# Side-chain replacements in a nanobody against GlpE

The target is the bacterial thiosulfate sulfurtransferase GlpE.

Target sequence: MEFLLPSAAHQFLQANANALFVDCRSEMEYLFVGHPAGAIHVAWNDGPDWEINPHFVPSVRKLAGAGGERPVLLICRSGNRSAAAGEALEAAGFRNVYGVLHGFEGDLDAVHHRNAVNGWRFDGLPWEQC

Starting nanobody, numbered sequentially along the chain: QLQLVESGGGLVQAGGSLRLSCTASGSTYHAGWFRQGPGKEREFVASIDGDGGSTYYADSVKGRFTISRDNAKNTLYLQMNSLKSEDTAVYYCAAEEKTDSDIAVFHWGKGTRVTVSS

Computed backbone of the complex, before any changes:
Amino acid sequence: MEFLLPSAAHQFLQANANALFVDCRSEMEYLFVGHPAGAIHVAWNDGPDWEINPHFVPSVRKLAGAGGERPVLLICRSGNRSAAAGEALEAAGFRNVYGVLHGFEGDLDAVHHRNAVNGWRFDGLPWEQC
Amino acid sequence: QLQLVESGGGLVQAGGSLRLSCTASGSTYHAGWFRQGPGKEREFVASIDGDGGSTYYADSVKGRFTISRDNAKNTLYLQMNSLKSEDTAVYYCAAEEKTDSDIAVFHWGKGTRVTVSS
């Protein structure tokens, strides 16, 4: 799978109206911290146990439809969950899987804050809560 | 494990005010309030970021509710003014445990009941 910088990922979504934008973070991150505008929530894992969601691949397939050709763009907090989630989708026959490099909140800075170095929010791209 | 305890709920007349508190057993990062009304799904109310304290509100509460925090006391507040009957709900505090982890671990309080009478 290919990782795109946030600005490139946003342009990709604008150029590809059929692309499925999936936020694979926890429900609390999606609703509470916020999420990119137009992203649909399908958690890769969630608390309290943080086990992999066994419905992740079936849920994405239900949203994307049959065939495995529809582009799927994944975003998580900083990219790690998107890599794992993307591997699962590719193993299930998805052929056009992308990730957002640095994710929604990006990397920690020197004082352990996010949204200060890189990421979707740092780049000023459209996002919302709820 | 991080524990959150809400207080300040109760019965209030429409147009009235309440202040909710949520005390955490340790340091938190992102924090906020959700609510669940009778027969409704849980909905976002307000949040305050761990990084610089930016605040966000659901449209239904903007201009009436104010979120704030006192990090020295590990306490989150929700000032609720101009209360309406549709604000009747159980209010839940939620907060992210402050760690260096890439995974955001959120904890919930048990909730505090707010009933707004007409």

None of these binders has been made or assayed; all structures and binding outcomes are computed.

## Alanine 31 to phenylalanine, aspartate 102 to histidine

This mutant is predicted to bind far less avidly than the starting design. Binder Ala31 only grazes target Phe32, whereas binder Asp102 forms a hydrogen bond to target Ser78 and a salt bridge with target Arg114. Histidine lacks the negative charge for that bridge, but the mutant cannot be placed reliably on the target, and either replacement could contribute.

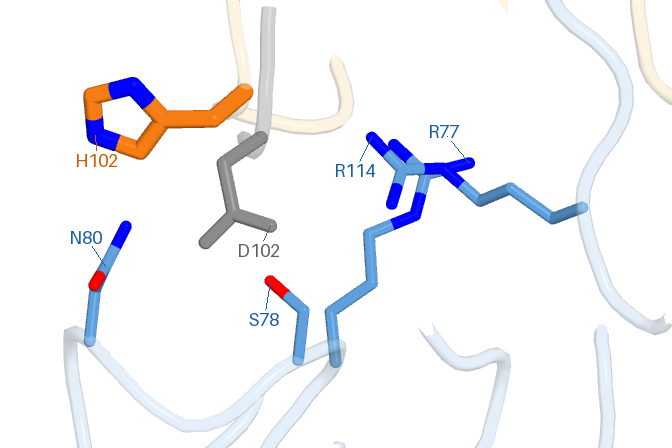
Aspartate 102 to histidine, with the old side chain gray, the new one orange, and target Arg77, Ser78, Asn80 and Arg114 blue. In every panel, a dashed line is a polar contact in that particular model; the text follows the consensus of the predictions, so the two can differ.

## Aspartate 100 to threonine, alanine 104 to tryptophan

The computed outcome of these replacements is a large loss of binding. Binder Asp100 hydrogen-bonds to target His112, and binder Ala104 rests against target Glu29. Threonine may miss that bond, and tryptophan may overfill a space suited to a methyl group. Without a dependable model of the mutant complex, both ideas remain conjecture.

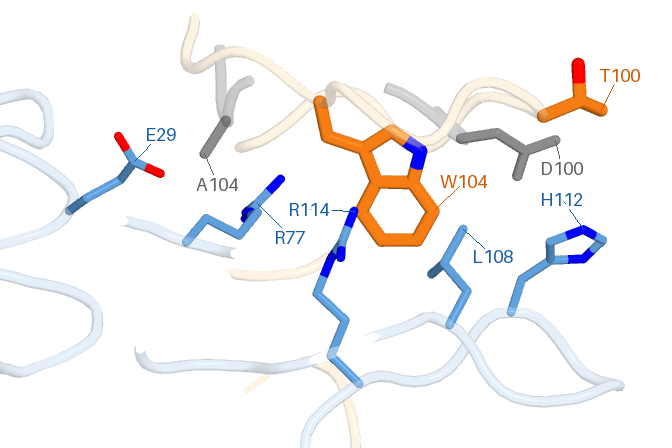
Alanine 104 to tryptophan and aspartate 100 to threonine, with target Glu29, Arg77, Leu108, His112 and Arg114.

## Glycine 50 to isoleucine, phenylalanine 106 to leucine

These two replacements are made together, and predicted binding declines steeply. Binder Gly50 lies just within reach of target His113, while binder Phe106 covers a hydrophobic patch of target Met28, Phe32 and Val33. Leucine may cover it less fully, and isoleucine demands more room than glycine, but the mutant's position is too uncertain to show either effect.

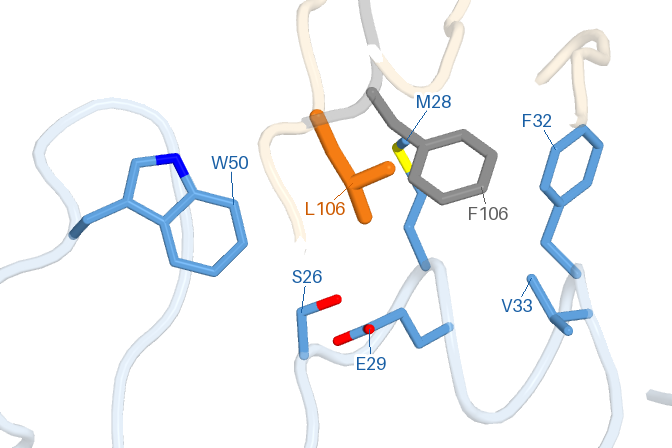
Phenylalanine 106 to leucine, with target Met28, Glu29, Phe32 and Val33.

## Alanine 31 to phenylalanine

Set against the starting design, still the best so far, this mutant has inferior predicted binding. The ring only brushes target Phe32, as alanine does. Some packing is gained elsewhere, but hydrogen bonds to target Arg114 and Asn115 disappear, as does the contact of binder Val105 with target Trp50. The added bulk may displace neighbouring loops. The loss is smaller than when histidine 102 accompanies it, suggesting that the histidine adds harm.

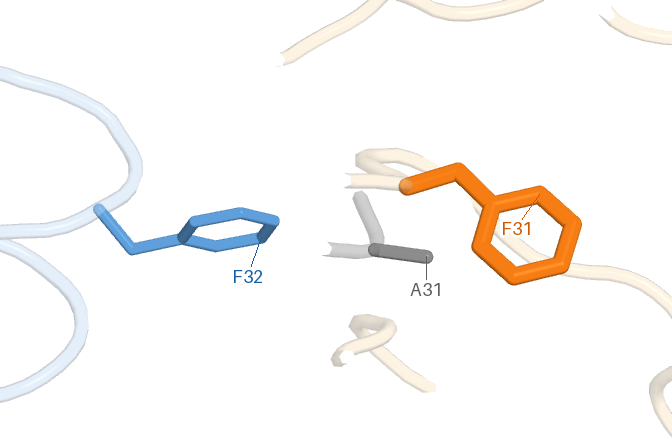
Alanine 31 to phenylalanine, beside target Phe32.

## Alanine 94 to tyrosine, serine 101 to aspartate

This mutant is expected to bind far more avidly than the starting design. Binder Ala94 scarcely reaches the helical target residues Met28 and Phe32; tyrosine lies against both and hydrogen-bonds to the Phe32 backbone. Binder Ser47 and Phe106 give up their packing on that residue, while binder Asp100 gains contact with target Leu108.

Binder position 101 keeps its backbone hydrogen bond to target Arg114, a bond that needs no particular side chain. Filling a hydrophobic gap with tyrosine is a plausible explanation, although this pair cannot apportion the credit. Both replacements are carried forward.

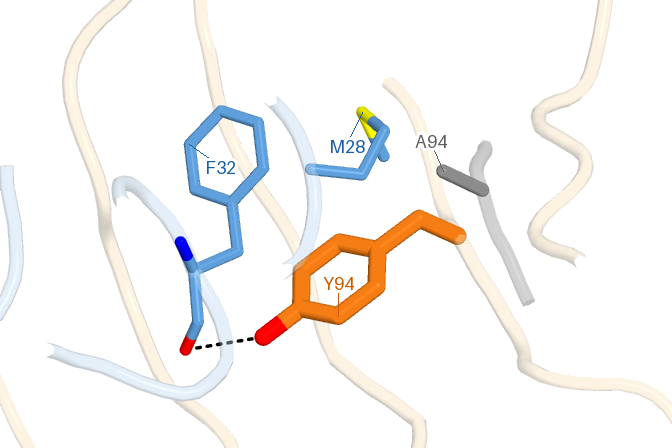
Alanine 94 to tyrosine, with target Met28 and Phe32.

## Tyrosine 94 to alanine, isoleucine 103 to proline

The predicted outcome is a large loss of binding relative to the best design so far. Binder Ala94 leaves target Met28 and Phe32 almost untouched, and the salt bridge from binder Arg42 to target Glu27 is lost. Binder Pro103 keeps isoleucine's contact with target Trp50 and adds target Arg81. Its rigid ring may nevertheless distort the loop, since binder Asp102 now approaches the like charge of target Glu29.

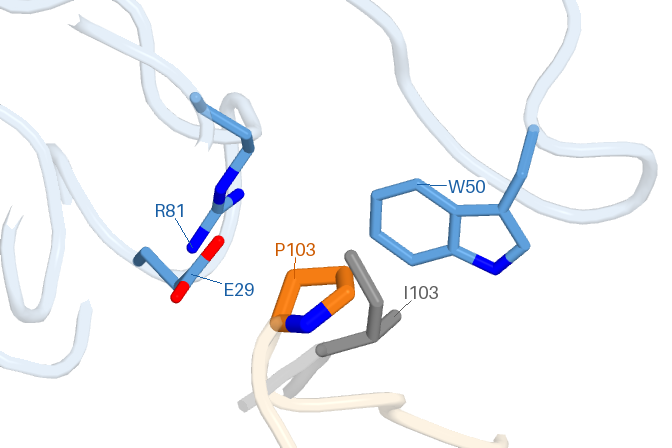
Isoleucine 103 to proline, with target Glu29, Trp50 and Arg81.

## Glycine 52 to aspartate

Aspartate takes the place of binder Gly52, and computed binding improves. Neither residue makes a lasting contact with the target, so the contacts do not explain the gain. The replacement joins Tyr94 and Asp101 in the best design so far.

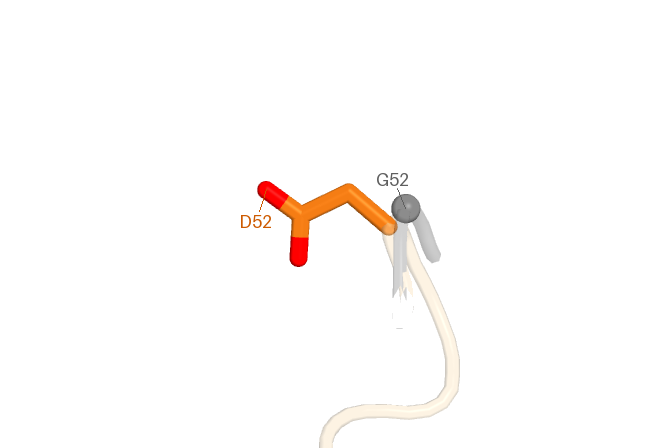
Glycine 52 to aspartate, with no target residue near enough to be drawn.

## Aspartate 51 to glycine

Predicted binding for this mutant is on par with the best design so far. Binder Asp51 lies against target His113 and Arg114 and hydrogen-bonds to target His113 and Asn115; glycine keeps only a glancing contact with His113. New packing of binder His30 on target Glu105, and of binder Val105 on target Trp50, may compensate. The mutant is not adopted.

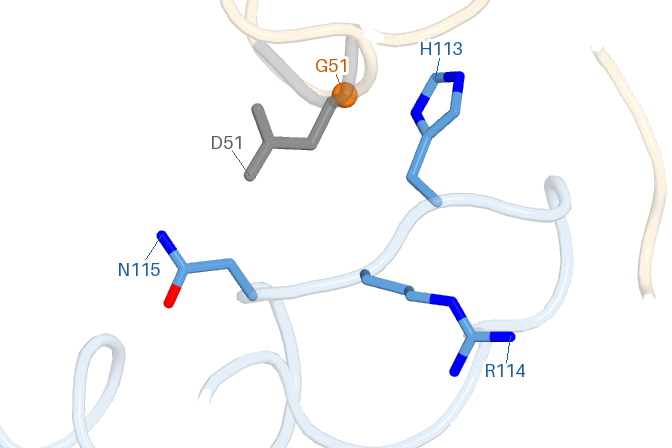
Aspartate 51 to glycine, with target His113, Arg114 and Asn115.

## Alanine 31 to threonine, aspartate 51 to glycine

Compared with the best design so far, this mutant has superior predicted binding. Binder Gly51 retains the backbone hydrogen bond to target His113 but sheds aspartate's other contacts. Target Glu105 gains packing from binder His30, along with a nearby like charge from binder Asp49.

Because the glycine replacement alone is neutral, threonine appears to supply the gain, at least in this combination. Like alanine here, it has no consistent target contact, so its effect may be indirect. Both replacements are kept.

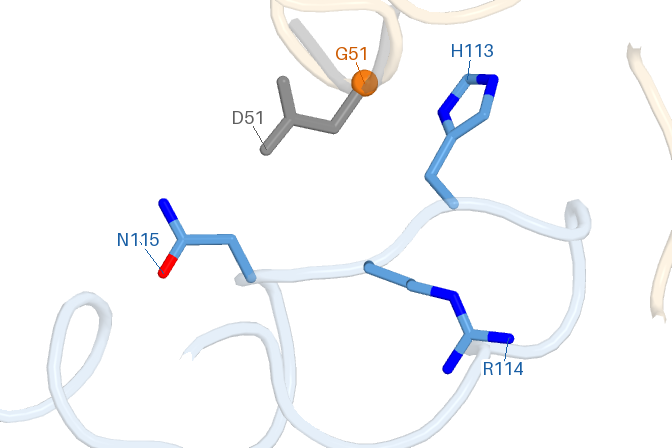
Aspartate 51 to glycine in the double mutant, with target His113, Arg114 and Asn115.

## Alanine 104 to valine

The modelled outcome of this replacement is a large loss of binding. Binder Ala104 touches target Glu29, and valine also reaches target Trp50 and Arg77. Binder Asp100, however, loses its hold on target Leu108 and His112, and binder Asp102 trades its backbone bond to target Arg81 for interactions with target Asn80 and Arg114. The branched side chain seems to push the loop out of place, a cost that extra contacts need not repay.

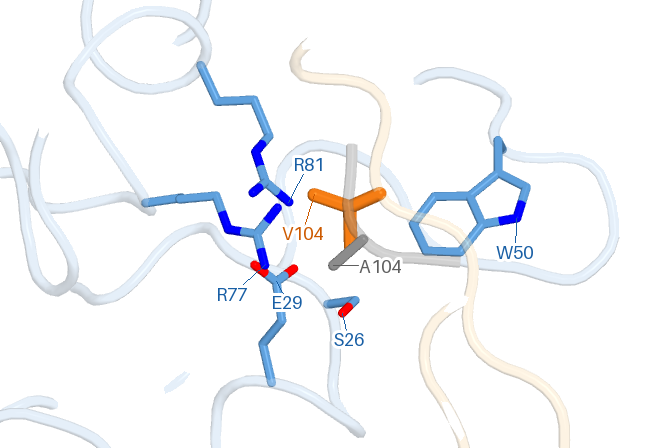
Alanine 104 to valine, with target Ser26, Glu29, Trp50, Arg77 and Arg81.

## Tyrosine 56 to phenylalanine, lysine 98 to glutamine

This mutant is predicted to bind about as well as the best design so far. Binder Phe56 lacks the hydroxyl that bonds to target Arg121, but its ring still rests on target Trp127. Binder position 98 exchanges a faint contact with target His113 for one with target His112. The hydroxyl appears dispensable in this pairing, and neither replacement is retained.

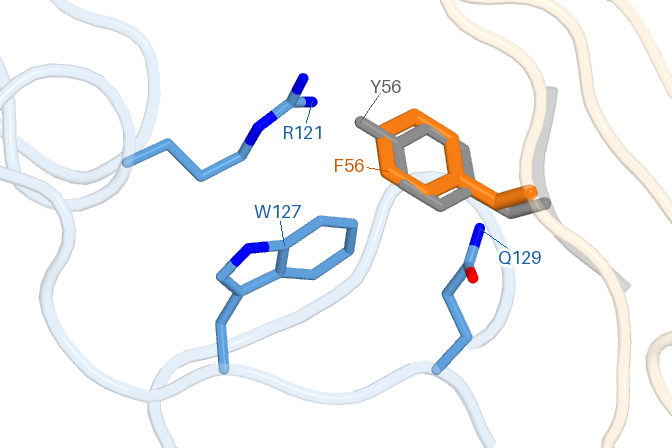
Tyrosine 56 to phenylalanine, with target Arg121, Trp127 and Gln129.

## Glycine 50 to tyrosine, tyrosine 56 to aspartate

This mutant is expected to bind much more loosely than the best design so far. Aspartate removes the binder ring that meets target Trp127, while tyrosine adds bulk where binder Gly50 skims target His113. Either could be costly, but no trustworthy bound structure emerges to distinguish them.

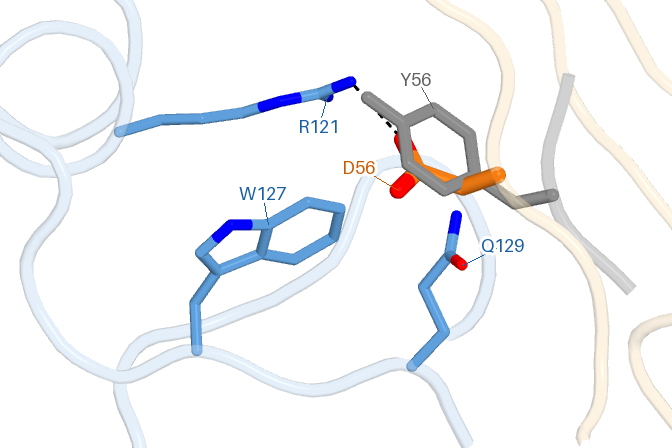
Tyrosine 56 to aspartate, with target Arg121, Trp127 and Gln129.

## Aspartate 49 to glutamate, tyrosine 94 to lysine

The binder receives both replacements, and its predicted binding falls sharply. Binder Glu49 preserves the salt bridge with target Arg121 and adds packing there, while remaining near target Glu105. Binder Lys94 still meets target Met28 and Phe32, but puts a flexible, charged chain on a nonpolar surface, probably a poor substitute for a ring. Binder Arg42 and Trp108 also lose their contacts with target Glu27 and Met28, respectively. Neither replacement can be blamed alone.

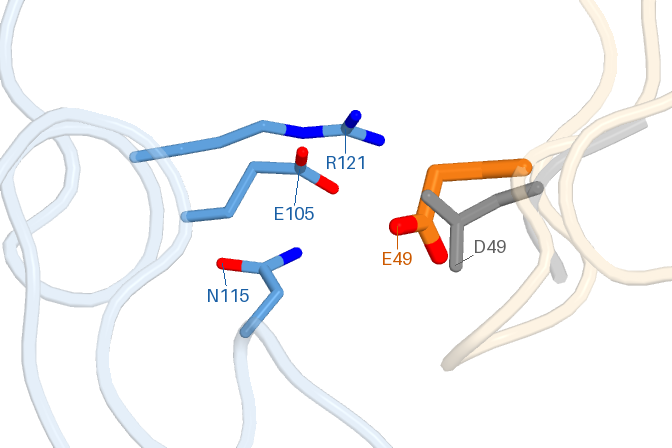
Aspartate 49 to glutamate, with target Glu105, Asn115 and Arg121.

## Aspartate 102 to leucine, phenylalanine 106 to tyrosine

Set against the best design so far, this mutant has far inferior computed binding. In that design, binder Asp102 hydrogen-bonds to target Ser78 and pairs with the charge of target Arg81, neither of which a leucine side chain can do. Binder Tyr106 would bring a polar hydroxyl toward target Met28 and Val33. These are chemical expectations only, as the mutant's bound arrangement is uncertain.

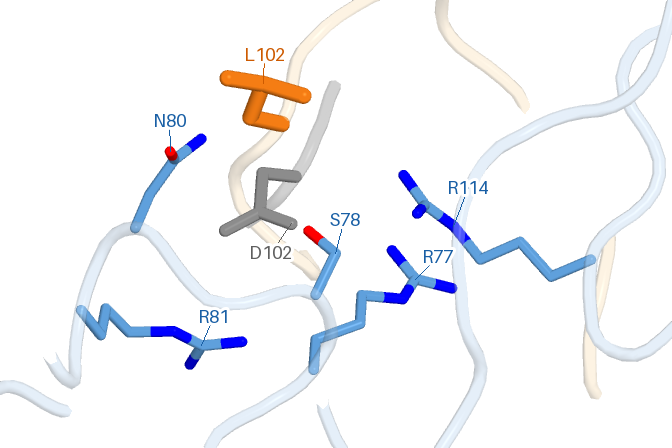
Aspartate 102 to leucine, with target Arg77, Ser78, Asn80, Arg81 and Arg114.

## Aspartate 100 to phenylalanine, phenylalanine 106 to leucine

This mutant is predicted to bind far less avidly than the best design so far. Binder Asp100 nestles against target Leu108 and His112, making a hydrogen bond to the latter that a phenyl ring cannot supply. Binder Leu106 removes the aromatic face from target Met28 and Val33. No reliable complex is obtained. Both mutants containing this leucine fare badly, but each carries a second replacement.

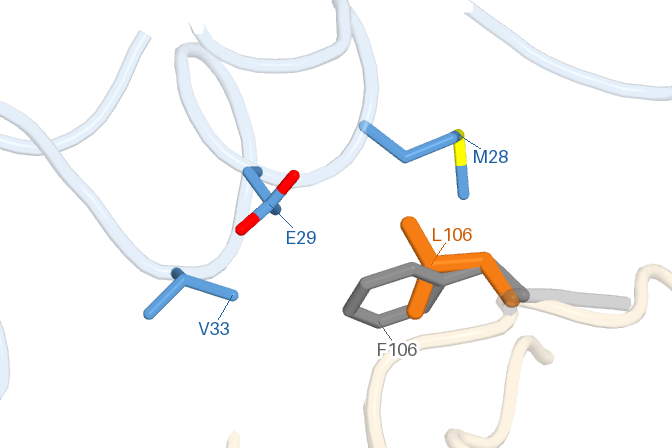
Phenylalanine 106 to leucine, with the mutant laid onto the earlier design's pose beside target Met28, Glu29 and Val33.

## Tyrosine 94 to alanine

The predicted outcome of this single replacement is a loss of binding. Alanine hardly reaches target Met28 and Phe32, and binder Arg42 again loses its salt bridge with target Glu27. Binder Ser47 and Phe106 settle back onto target Phe32, and binder Lys98 bonds to the backbone of target His112, apparently without making up the difference.

This isolates a contribution from tyrosine. The larger loss when proline 103 is also present suggests a further cost from proline, although the parent designs differ.

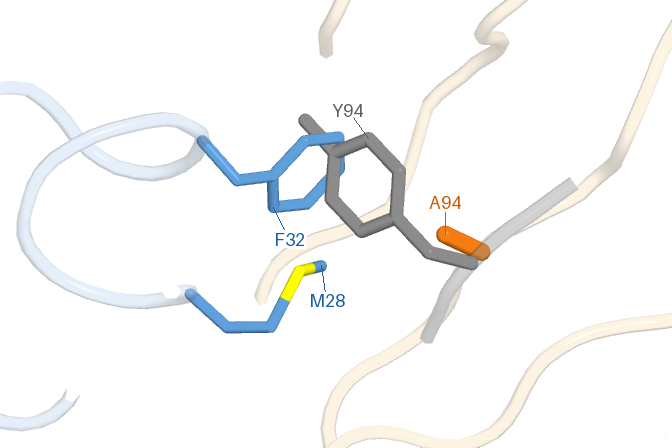
Tyrosine 94 to alanine, with target Met28 and Phe32.

## The best design and what the target favors

Best design overall: QLQLVESGGGLVQAGGSLRLSCTASGSTYHTGWFRQGPGKEREFVASIDGGDGSTYYADSVKGRFTISRDNAKNTLYLQMNSLKSEDTAVYYCYAEEKTDDDIAVFHWGKGTRVTVSS

This nanobody differs from the start by Thr31, Gly51, Asp52, Tyr94 and Asp101. It is predicted to bind far better, and its interface is modelled with confidence.

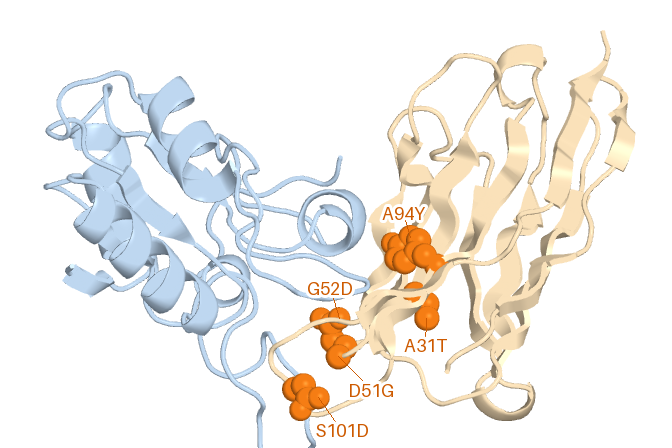
The whole final complex, with the target pale blue, the binder pale orange and the side chains that differ from the start as orange spheres.

The predictions favor aromatic cover for the target's helical patch of Met28, Phe32 and Val33. Binder Phe34, Phe44, Tyr94, Phe106 and Trp108 provide it, with the most direct evidence for Tyr94. Target Trp127 appears to suit a ring at binder position 56, with or without a hydroxyl.

The favored design also matches charges: binder Asp49, Glu96 and Asp102 pair with target Arg121, Arg77 and Arg81, respectively, and binder Arg42 with target Glu27. Binder Asp100 hydrogen-bonds to target His112, while binder Ile103 and Val105 give target Trp50 nonpolar partners. Binder position 104 does best with a small side chain, and threonine 31 and aspartate 52 are favored despite lacking steady target contacts.

The predictions argue against enlarging binder Ala104, placing a bulky ring at 31 or removing the ring at 94. On the weaker evidence of paired replacements, they also discourage bulk at binder position 50, proline at 103, loss of the ring at 56, and replacement of Asp100, Asp102 or Phe106.